# Questions at the interface of a nanobody and a plasmid stabilization protein

The target is a plasmid stabilization protein from unclassified Bacteroidota, and the binder is a nanobody. Every structure and every binding effect described here is calculated, not measured.

Target sequence: MELIVNGQFYRDISNYTNHHLLGEINKAMSVVENSQNINQIQYLKKLAQYKIHYRIQVANDYRIGIIIRGNTVWFARFGHRNIFYKKLFP
Starting binder sequence: QVQLVESGGGLVQPRGSLRLSCAASGFTFSDYLMSWYRQAPGKEREMVSTIFVVGGITNYSDSVKGRFTISRDNAKNTVYLHMNSLKPEDTAVYYCNAYDGDVNPWGQGTQVTVSS

A model of the two together, with the target as the first chain:
């Protein structure tokens, strides 16, 4: 699938220096790129009440917010589950 | 055999520039998050910069933002660190690291010395 990285996603990631967390984020993004369709993306869930907004669980407590249109995946937000749904994404 | 080999270190004057290179072999380079770390005498190793596989995403420590640029060339299995506006505080051994979630190889390091 084609990936587009939003500027805010870039800025969200820039706040973290933890080696394991950055590695898990990198792995999740690589899985999306190598996937032929959304069914191949692990830990993916659609957000309730939204048609094209999904999240990927990373390192148990973190979430990547993505928007899927056709074969294109927009990486929109990243954060800890405690603030992700309330403050960051959708 | 997995190998990371750093080069480009040396002695440089303050406000000078250097380019570090890290040549990788023995693994699928395009699958790895690549990083530069540094360690000054008597200090812990610290992250300098990280570059993701996808999307050109880069991350920098606050101490180097705006002065250092990380890049990668997957065709050459090489990661670079362009260092500008160097300060004596940048004096350290610089290490290349690769990480895929499980395997975590390190290079032997290259010395950067910024004369005062």
């Amino acid at each position: 699938m084609e990936l587009i990285v939003n500027g805010q996603f870039y800025r969200d990631i820039s706040n973290y220096t933890n080696h394991h967390l950055l590695g898990e984020i990198n792995k999740a993004m690589s899985v999306v790129e190598n996937s032929q369709n959304i069914n191949q993306i692990q830990y993916l869930k659609k957000l309730a009440q939204y048609k094209i907004h999904y999240r990927i669980q990373v390192a148990n407590d973190y979430r990547i917010g993505i928007i899927i249109r056709g074969n294109t995946v927009w990486f929109a937000r990243f954060g800890h589950r405690n603030i992700f749904y309330k403050k960051l994404f959708p | 055999q997995v190998q990371l080999v750093e080069s480009g270190g040396g002695l440089v004057q303050p406000r000078g520039s250097l380019r570090l290179s890290c040549a990788a072999s023995g693994f699928t380079f395009s699958d790895y998050l690549m990083s530069w770390y540094r360690q000054a005498p008597g200090k812990e190793r610290e992250m300098v910069s990280t570059i993701f596989v996808v999307g050109g995403i880069t991350n920098y420590s606050d101490s180097v933002k705006g002065r250092f640029t990380i890049s990668r060339d997957n065709a050459k299995n090489t990661v670079y660190l362009h260092m500008n506006s160097l300060k004596p505080e940048d004096t350290a051994v610089y290490y290349c690291n690769a990480y895929d979630g499980d395997v975590n190889p390190w290079g032997q390091g290259t010395q950067v010395t910024v004369s005062s």

Residues are numbered sequentially along each chain, not by an antibody scheme.

## The starting interface

Q: How does the starting design sit on the target?

A: It is modelled mainly against target helices, with CDR2 at the centre. Binder F52 packs against the target's I13, L22, I25, N26 and M29, while binder I57 reaches V5, F9, Y10, I13 and M29. Binder L33, in CDR1, rests on L22 and N26. On the CDR3 side, binder N97 and Y99 meet the target's H19, H20 and G23. The middle is largely nonpolar and the rim more polar.

## CDR2 and CDR1

Q: Binder T58, in CDR2, hydrogen-bonds to the target's Y10 through both its backbone and its side chain. Where does the T58Q variant stand relative to the best design so far in predicted binding?

A: Level with it, so the starting design stays the best so far. Q58 keeps the backbone bond to Y10 but loses the side-chain one. That side-chain bond seems to add little here.

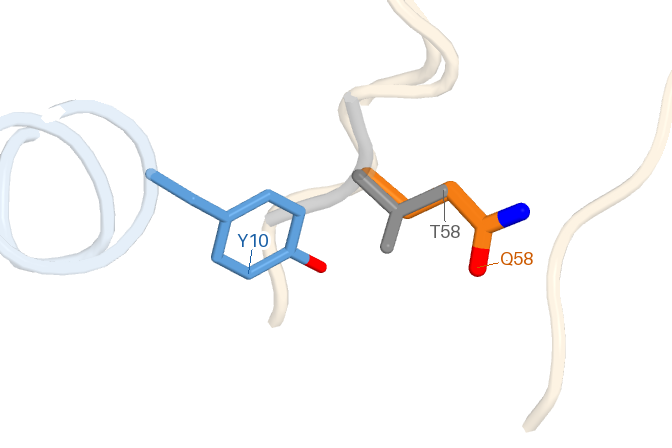
Close-up of T58Q, with the old side chain gray, the new one orange and the target's Y10 blue. Only one of the repeated predictions is pictured each time, with dashes for its possible hydrogen bonds; the text goes by what most predictions agree on, which may be fewer bonds.

Q: Three replacements come together: Y32I, I57K and Y99N. Binder Y32 only grazes the target's N26, I57 fills the nonpolar patch from V5 to M29, and Y99 packs against H19 and G23 and bonds to H20. Do they help or harm predicted binding?

A: They harm it, by a wide margin, and the best design so far is unchanged. The model gives no reliable placement for the new side chains. A charged lysine among nonpolar target residues is a likely problem, but the trio cannot show which replacement matters most.

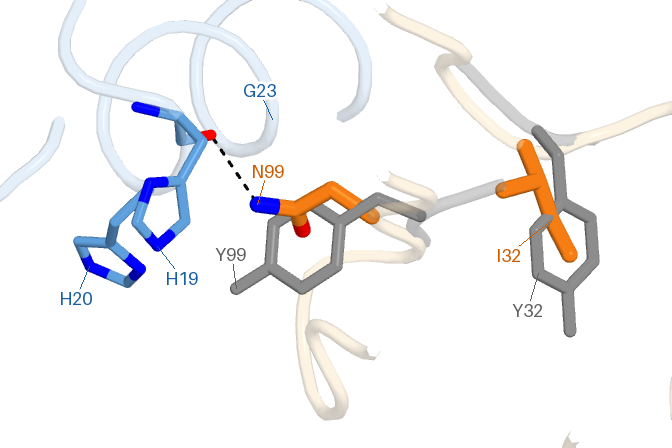
Close-up of Y99N and Y32I, with the target's H19, H20 and G23.

Q: Now F52S, T58M and N59T, all in CDR2. Binder F52 packs on five target residues, T58 bonds to Y10, and N59 packs on S14 while its side chain bonds to the backbone of Y16. What happens to predicted affinity?

A: It falls a long way, and the variant is not carried forward. No trustworthy new contacts can be read from the model. Serine is far smaller than phenylalanine and polar, so lost nonpolar packing may contribute, though the three effects are not separated.

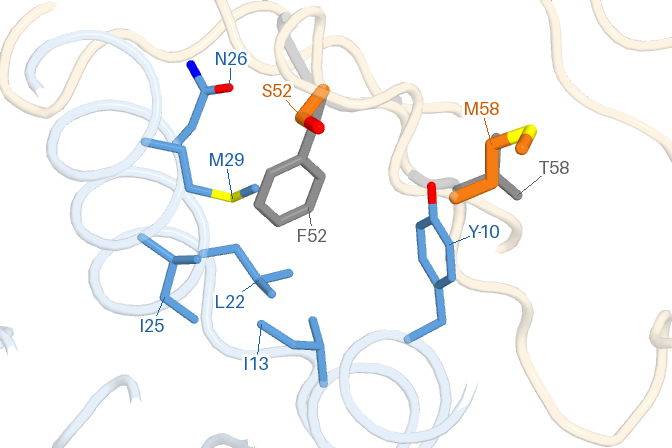
Close-up of F52S and T58M, with the target's Y10, I13, L22, I25, N26 and M29.

Q: Binder T50, in CDR2, packs against the target's L22. Does T50N favour or disfavour predicted binding?

A: It does neither, and the best design so far stays as it was. N50 still packs against L22, although binder F52 loses its contact with M29. Both side chains are small and polar, which may be why the exchange is tolerated.

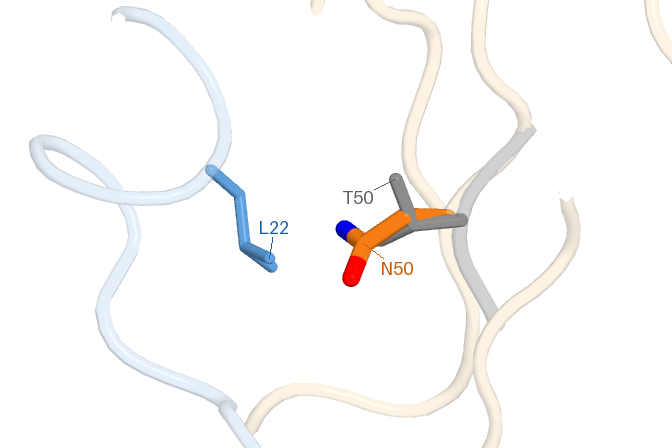
Close-up of T50N, with the target's L22.

Q: L33F, F52V and N59D arrive together. Binder L33 packs on the target's L22 and N26, F52 on its five neighbours, and N59 touches S14 and the backbone of Y16. Keep this variant or drop it?

A: Drop it; predicted binding suffers badly. The new side chains have no dependable position in the model. One residue grows, one shrinks and one gains a negative charge, so the cause stays open.

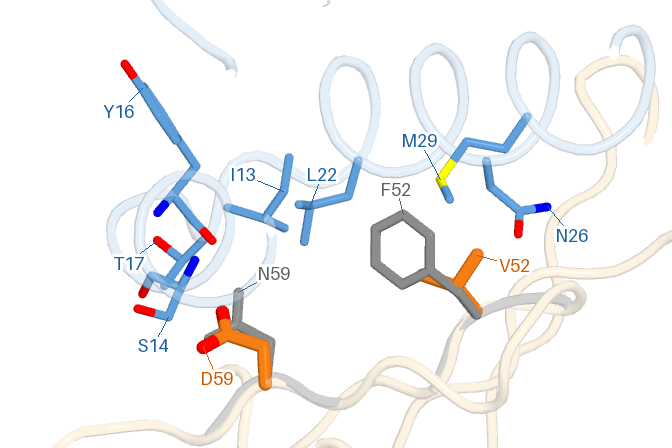
Close-up of F52V and N59D, the variant laid onto the earlier design's pose, with the target's I13, S14, Y16, T17, L22, N26 and M29.

## CDR2 together with CDR3

Q: T50N returns, now beside G56R and Y99F. Binder T50 packs on the target's L22, G56 lies just within reach of Y10, and Y99 packs on H19 and G23 and bonds to H20. Where does the variant stand in predicted binding?

A: Behind the best design so far, which is kept. The modelled contacts are too uncertain to use. T50N alone was level, so suspicion shifts to G56R, Y99F or the combination. Phenylalanine lacks the hydroxyl of tyrosine, which may cost polar contact.

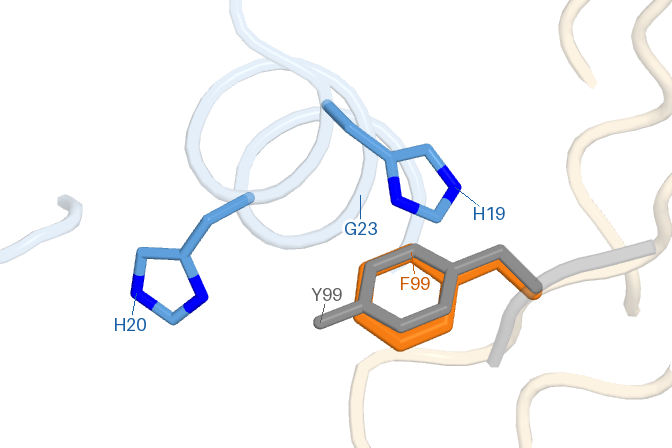
Close-up of Y99F, with the target's H19, H20 and G23.

Q: G55D and N59L change two CDR2 positions. Binder G55 lies close to the target's V5 with little real contact, and N59 packs on S14 and bonds to the backbone of Y16. Is this pair a help or a harm to predicted binding?

A: Neither, really; the best design so far stands. L59 gives up the bond to Y16 but packs on Y10, I13, S14 and L22. Elsewhere, I57 loses F9, T58 its side-chain bond to Y10, and N97 its bond to H19. The added nonpolar packing may offset these losses.

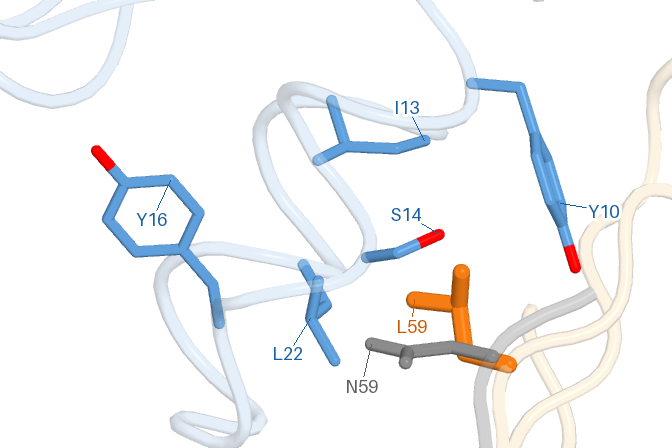
Close-up of N59L, with the target's Y10, I13, S14, Y16 and L22.

Q: Consider I57M, T58V and N104Q. Binder I57 packs on the target's V5, F9, Y10, I13 and M29, T58 bonds to Y10 twice over, and N104, in CDR3, sits at the edge of H19. How does predicted affinity change?

A: It holds steady, and nothing is carried forward. M57 keeps all five of I57's contacts, plausibly because it is also nonpolar. V58 keeps only the backbone bond to Y10, and Q104 has no steady partner. Binder Y37 gains a bond to H19 as N97 loses its own, and F52 loses M29.

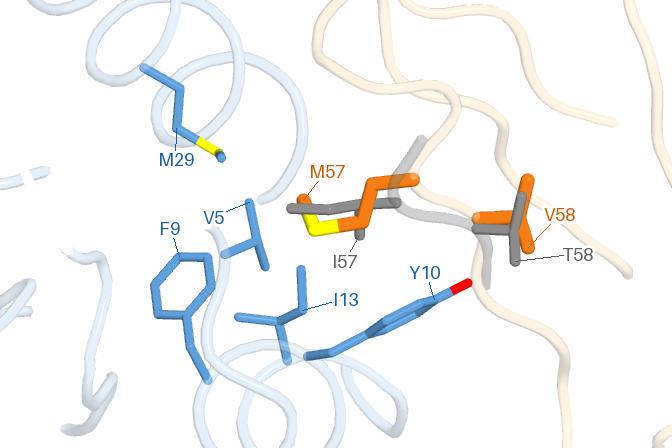
Close-up of I57M and T58V, with the target's V5, F9, Y10, I13 and M29.

## L33 and the CDR2 residues around it

Q: Binder L33, in CDR1, packs against the target's L22 and N26. Does L33I, made alone, favour or disfavour predicted binding?

A: It disfavours binding, and L33 is retained. The two side chains match in size and polarity, and I33 is not placed with confidence, so the contacts do not explain the drop.

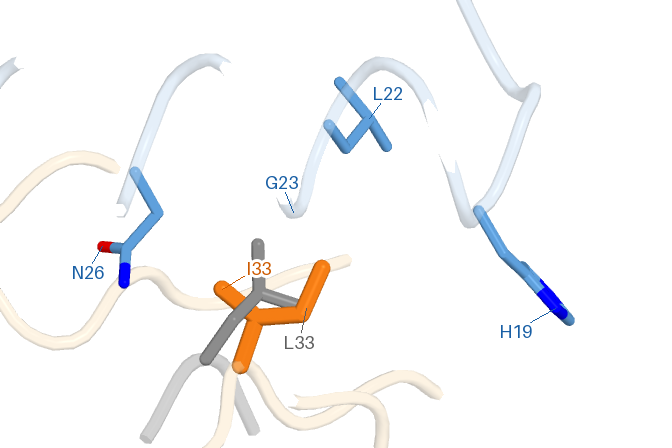
Close-up of L33I, with the target's H19, L22, G23 and N26.

Q: L33I now comes with G56P and N59R. Binder L33 packs on the target's L22 and N26, G56 skims Y10, and N59 holds S14 and the backbone of Y16. Would you keep the variant?

A: No, drop it; predicted binding is far weaker. L33I was already unfavourable alone, and here the fall is large. The arginine adds bulk and positive charge, but without a reliable pose the shares of G56P and N59R stay unknown.

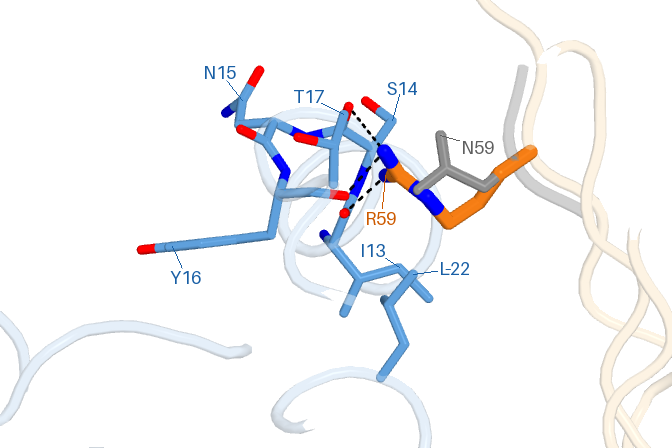
Close-up of N59R, with the target's I13, S14, N15, Y16, T17 and L22.

Q: F52L, G56A and G101I span CDR2 and CDR3. Binder F52 packs on the target's I13, L22, I25, N26 and M29, G56 approaches Y10, and G101 lies near E24 and K27. Where does this variant rank in predicted binding?

A: Behind the best design so far, which is unchanged. The model offers no firm new contacts. Leucine is nonpolar like phenylalanine but smaller and not aromatic, a possible weakness that this trio cannot isolate.

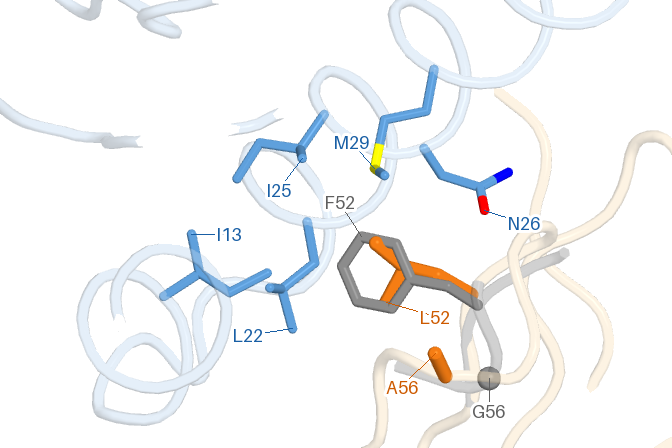
Close-up of F52L and G56A, with the target's I13, L22, I25, N26 and M29.

Q: F52S comes back, this time with G56L. Binder F52 has the same five target neighbours, and G56 hardly meets Y10. Does the pair help or harm predicted binding?

A: It harms binding, and neither replacement is kept. The new side chains are not confidently positioned. Losing the large aromatic ring is a reasonable suspect, but G56L may share the blame.

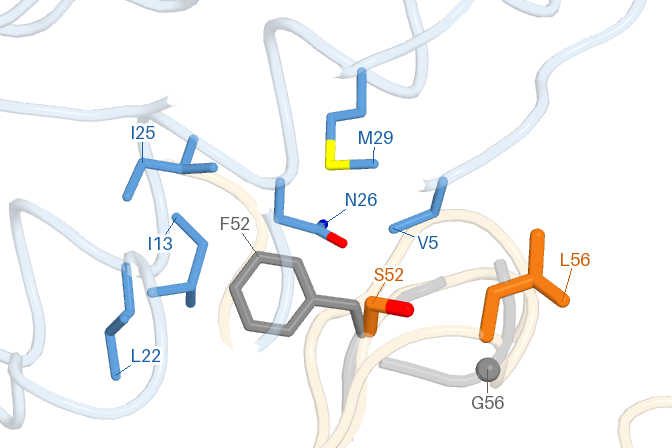
Close-up of F52S and G56L, the variant laid onto the earlier design's pose, with the target's V5, I13, L22, I25, N26 and M29.

## CDR3, with CDR1 and CDR2 alongside

Q: Binder Y99, in CDR3, packs on the target's H19 and G23 and hydrogen-bonds to H20. What does Y99N alone do to predicted affinity?

A: Affinity holds steady, and Y99 stays. The side chain of N99 bonds to the backbone of H19 instead. Nearby, binder D102 forms a salt bridge with the target's K27 but also lies close to the like-charged E24, while F52 loses M29. These gains and losses may roughly cancel.

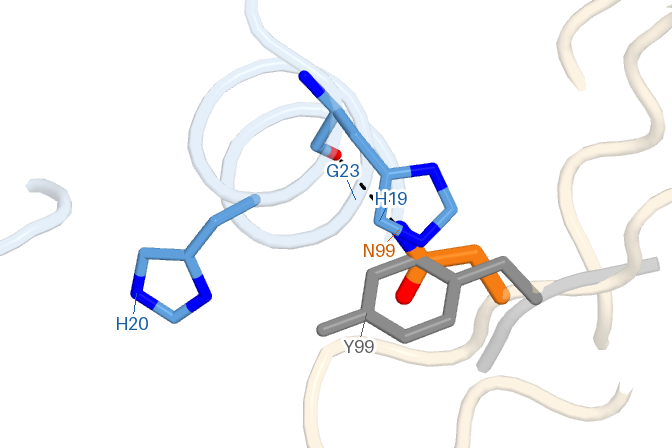
Close-up of Y99N, with the target's H19, H20 and G23.

Q: D31K in CDR1 joins N104D in CDR3. Binder D31 sits at the fringe of the target's N26, and N104 has only a marginal contact with H19. Does the pair favour or disfavour predicted binding?

A: It favours binding, and both replacements are carried forward in a new best design so far. D104 now bonds to and packs on H19, while K31 only skirts N26 and N34. Y37 gains a bond to H19, N97 loses one, and F52 loses M29. An acid can suit a histidine, which may carry positive charge, but the pair's effects are not separated.

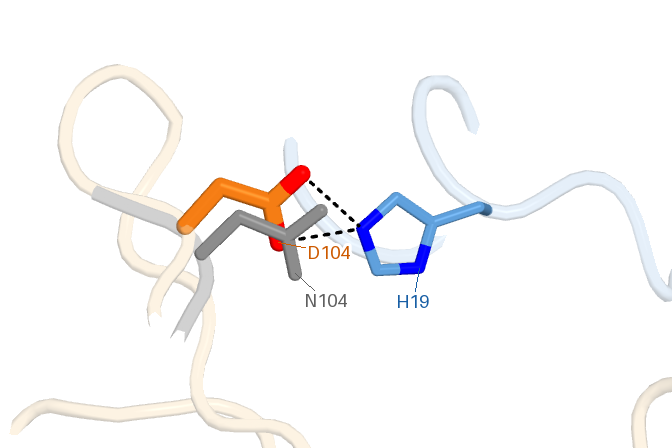
Close-up of N104D, with the target's H19.

Q: In this new best design, binder F52 packs on the target's I13, L22, I25 and N26. With F52L as the only change, would you keep the variant or drop it?

A: Drop it; predicted binding suffers. L52 packs only on N26. The smaller, non-aromatic side chain probably covers too little of the nonpolar surface, and here no other replacement clouds the result.

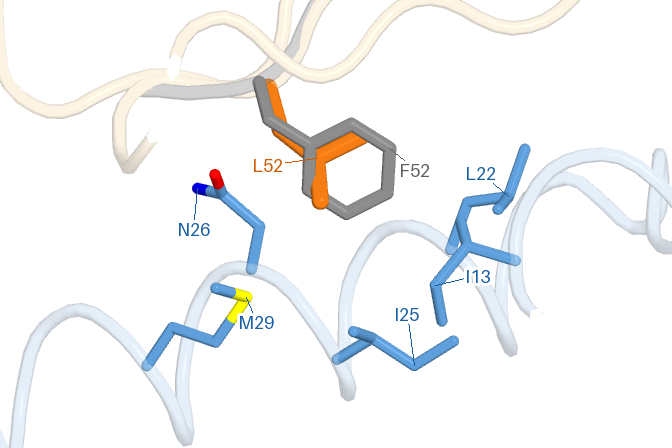
Close-up of F52L, with the target's I13, L22, I25, N26 and M29.

Q: Binder D100, in CDR3, makes only a faint contact with the target's K27. Where does D100W stand relative to the best design so far in predicted binding?

A: Ahead of it, so W100 is carried forward. It packs on K27 and S30, probably because its large aromatic side chain offers much more surface. L33 also gains H19 and G23, and the backbone of K31 bonds to N26. In exchange, N59 loses a bond to the backbone of I13, and D104 no longer packs on H19.

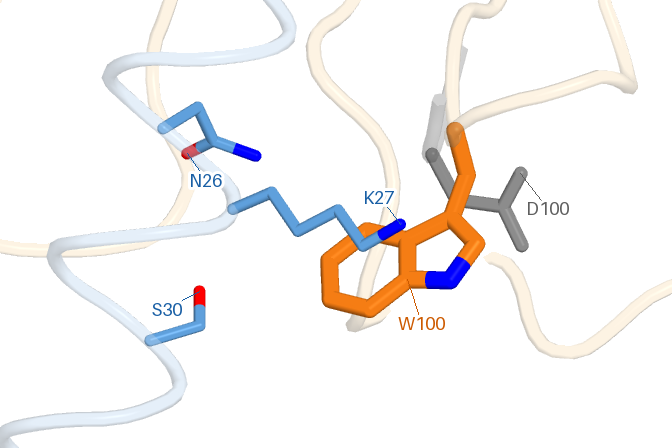
Close-up of D100W, with the target's N26, K27 and S30.

Q: Last come V53S, T58L and N97T. Binder V53 packs on the target's N26 and bonds to it through its backbone, T58 bonds to Y10 through backbone and side chain, and N97 is at the margin of H19. Do they help or harm predicted binding?

A: They help, by a large margin, and all three are kept. S53 retains the backbone bond to N26 and adds a side-chain one, a plausible match of polar groups. L58 keeps its backbone bond to Y10, and T97 still makes little contact. Y99 regains its bond to H20, though K31 loses N26 and L33 loses H19 and G23. The credit belongs to the trio, not to any one member.

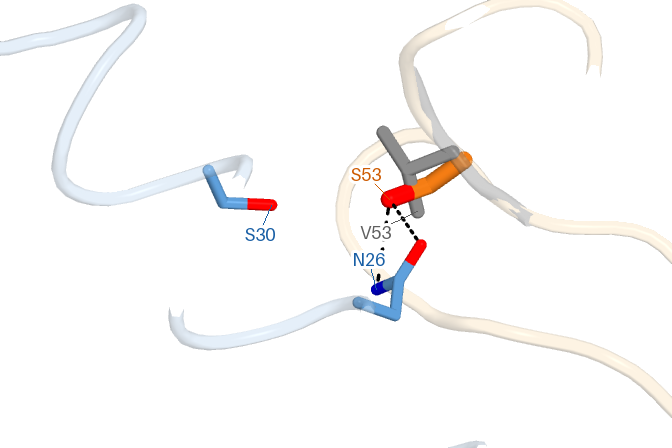
Close-up of V53S, with the target's N26 and S30.

This last variant is the overall best, predicted to bind far better than the starting design. It carries D31K, V53S, T58L, N97T, D100W and N104D.

Final binder sequence: QVQLVESGGGLVQPRGSLRLSCAASGFTFSKYLMSWYRQAPGKEREMVSTIFSVGGILNYSDSVKGRFTISRDNAKNTVYLHMNSLKPEDTAVYYCTAYWGDVDPWGQGTQVTVSS

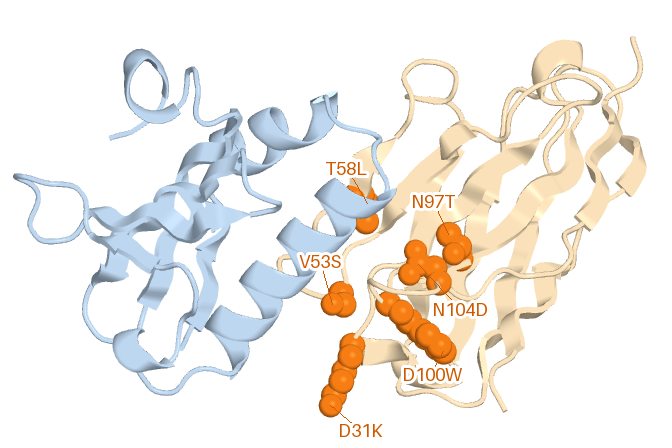
The whole final complex, target pale blue and binder pale orange, with the side chains that differ from the start as orange spheres.

## What this target wants from a binder

Q: Which binder positions carry the interface, and what does each need?

A: The predictions favor a nonpolar core. Position 52 wants phenylalanine: leucine alone is worse, and serine and valine appear only in losing groups. Position 33 favors leucine over isoleucine. Position 57 should stay nonpolar; methionine is tolerated in a group, while lysine appears only in a heavily losing one.

Q: What suits the rim?

A: Near the target's N26, serine at 53 is promising, though untested alone. At 58 the backbone bond to Y10 survives in every variant with a readable pose, so the side chain has some freedom. Position 50 accepts threonine or asparagine. In CDR3, tryptophan at 100 is supported on its own, and aspartate at 104 suits H19, with D31K sharing that credit. Y99 has rich contacts in the final design, yet asparagine alone was level in the starting one.

Q: What is best avoided?

A: The predictions argue against shrinking F52 and, more tentatively, against putting charge at 57 or 59. Leucine at 59 was tolerated alongside G55D. Every replacement of G56 fell in a losing group, so keeping that glycine is the cautious choice, not a proven need.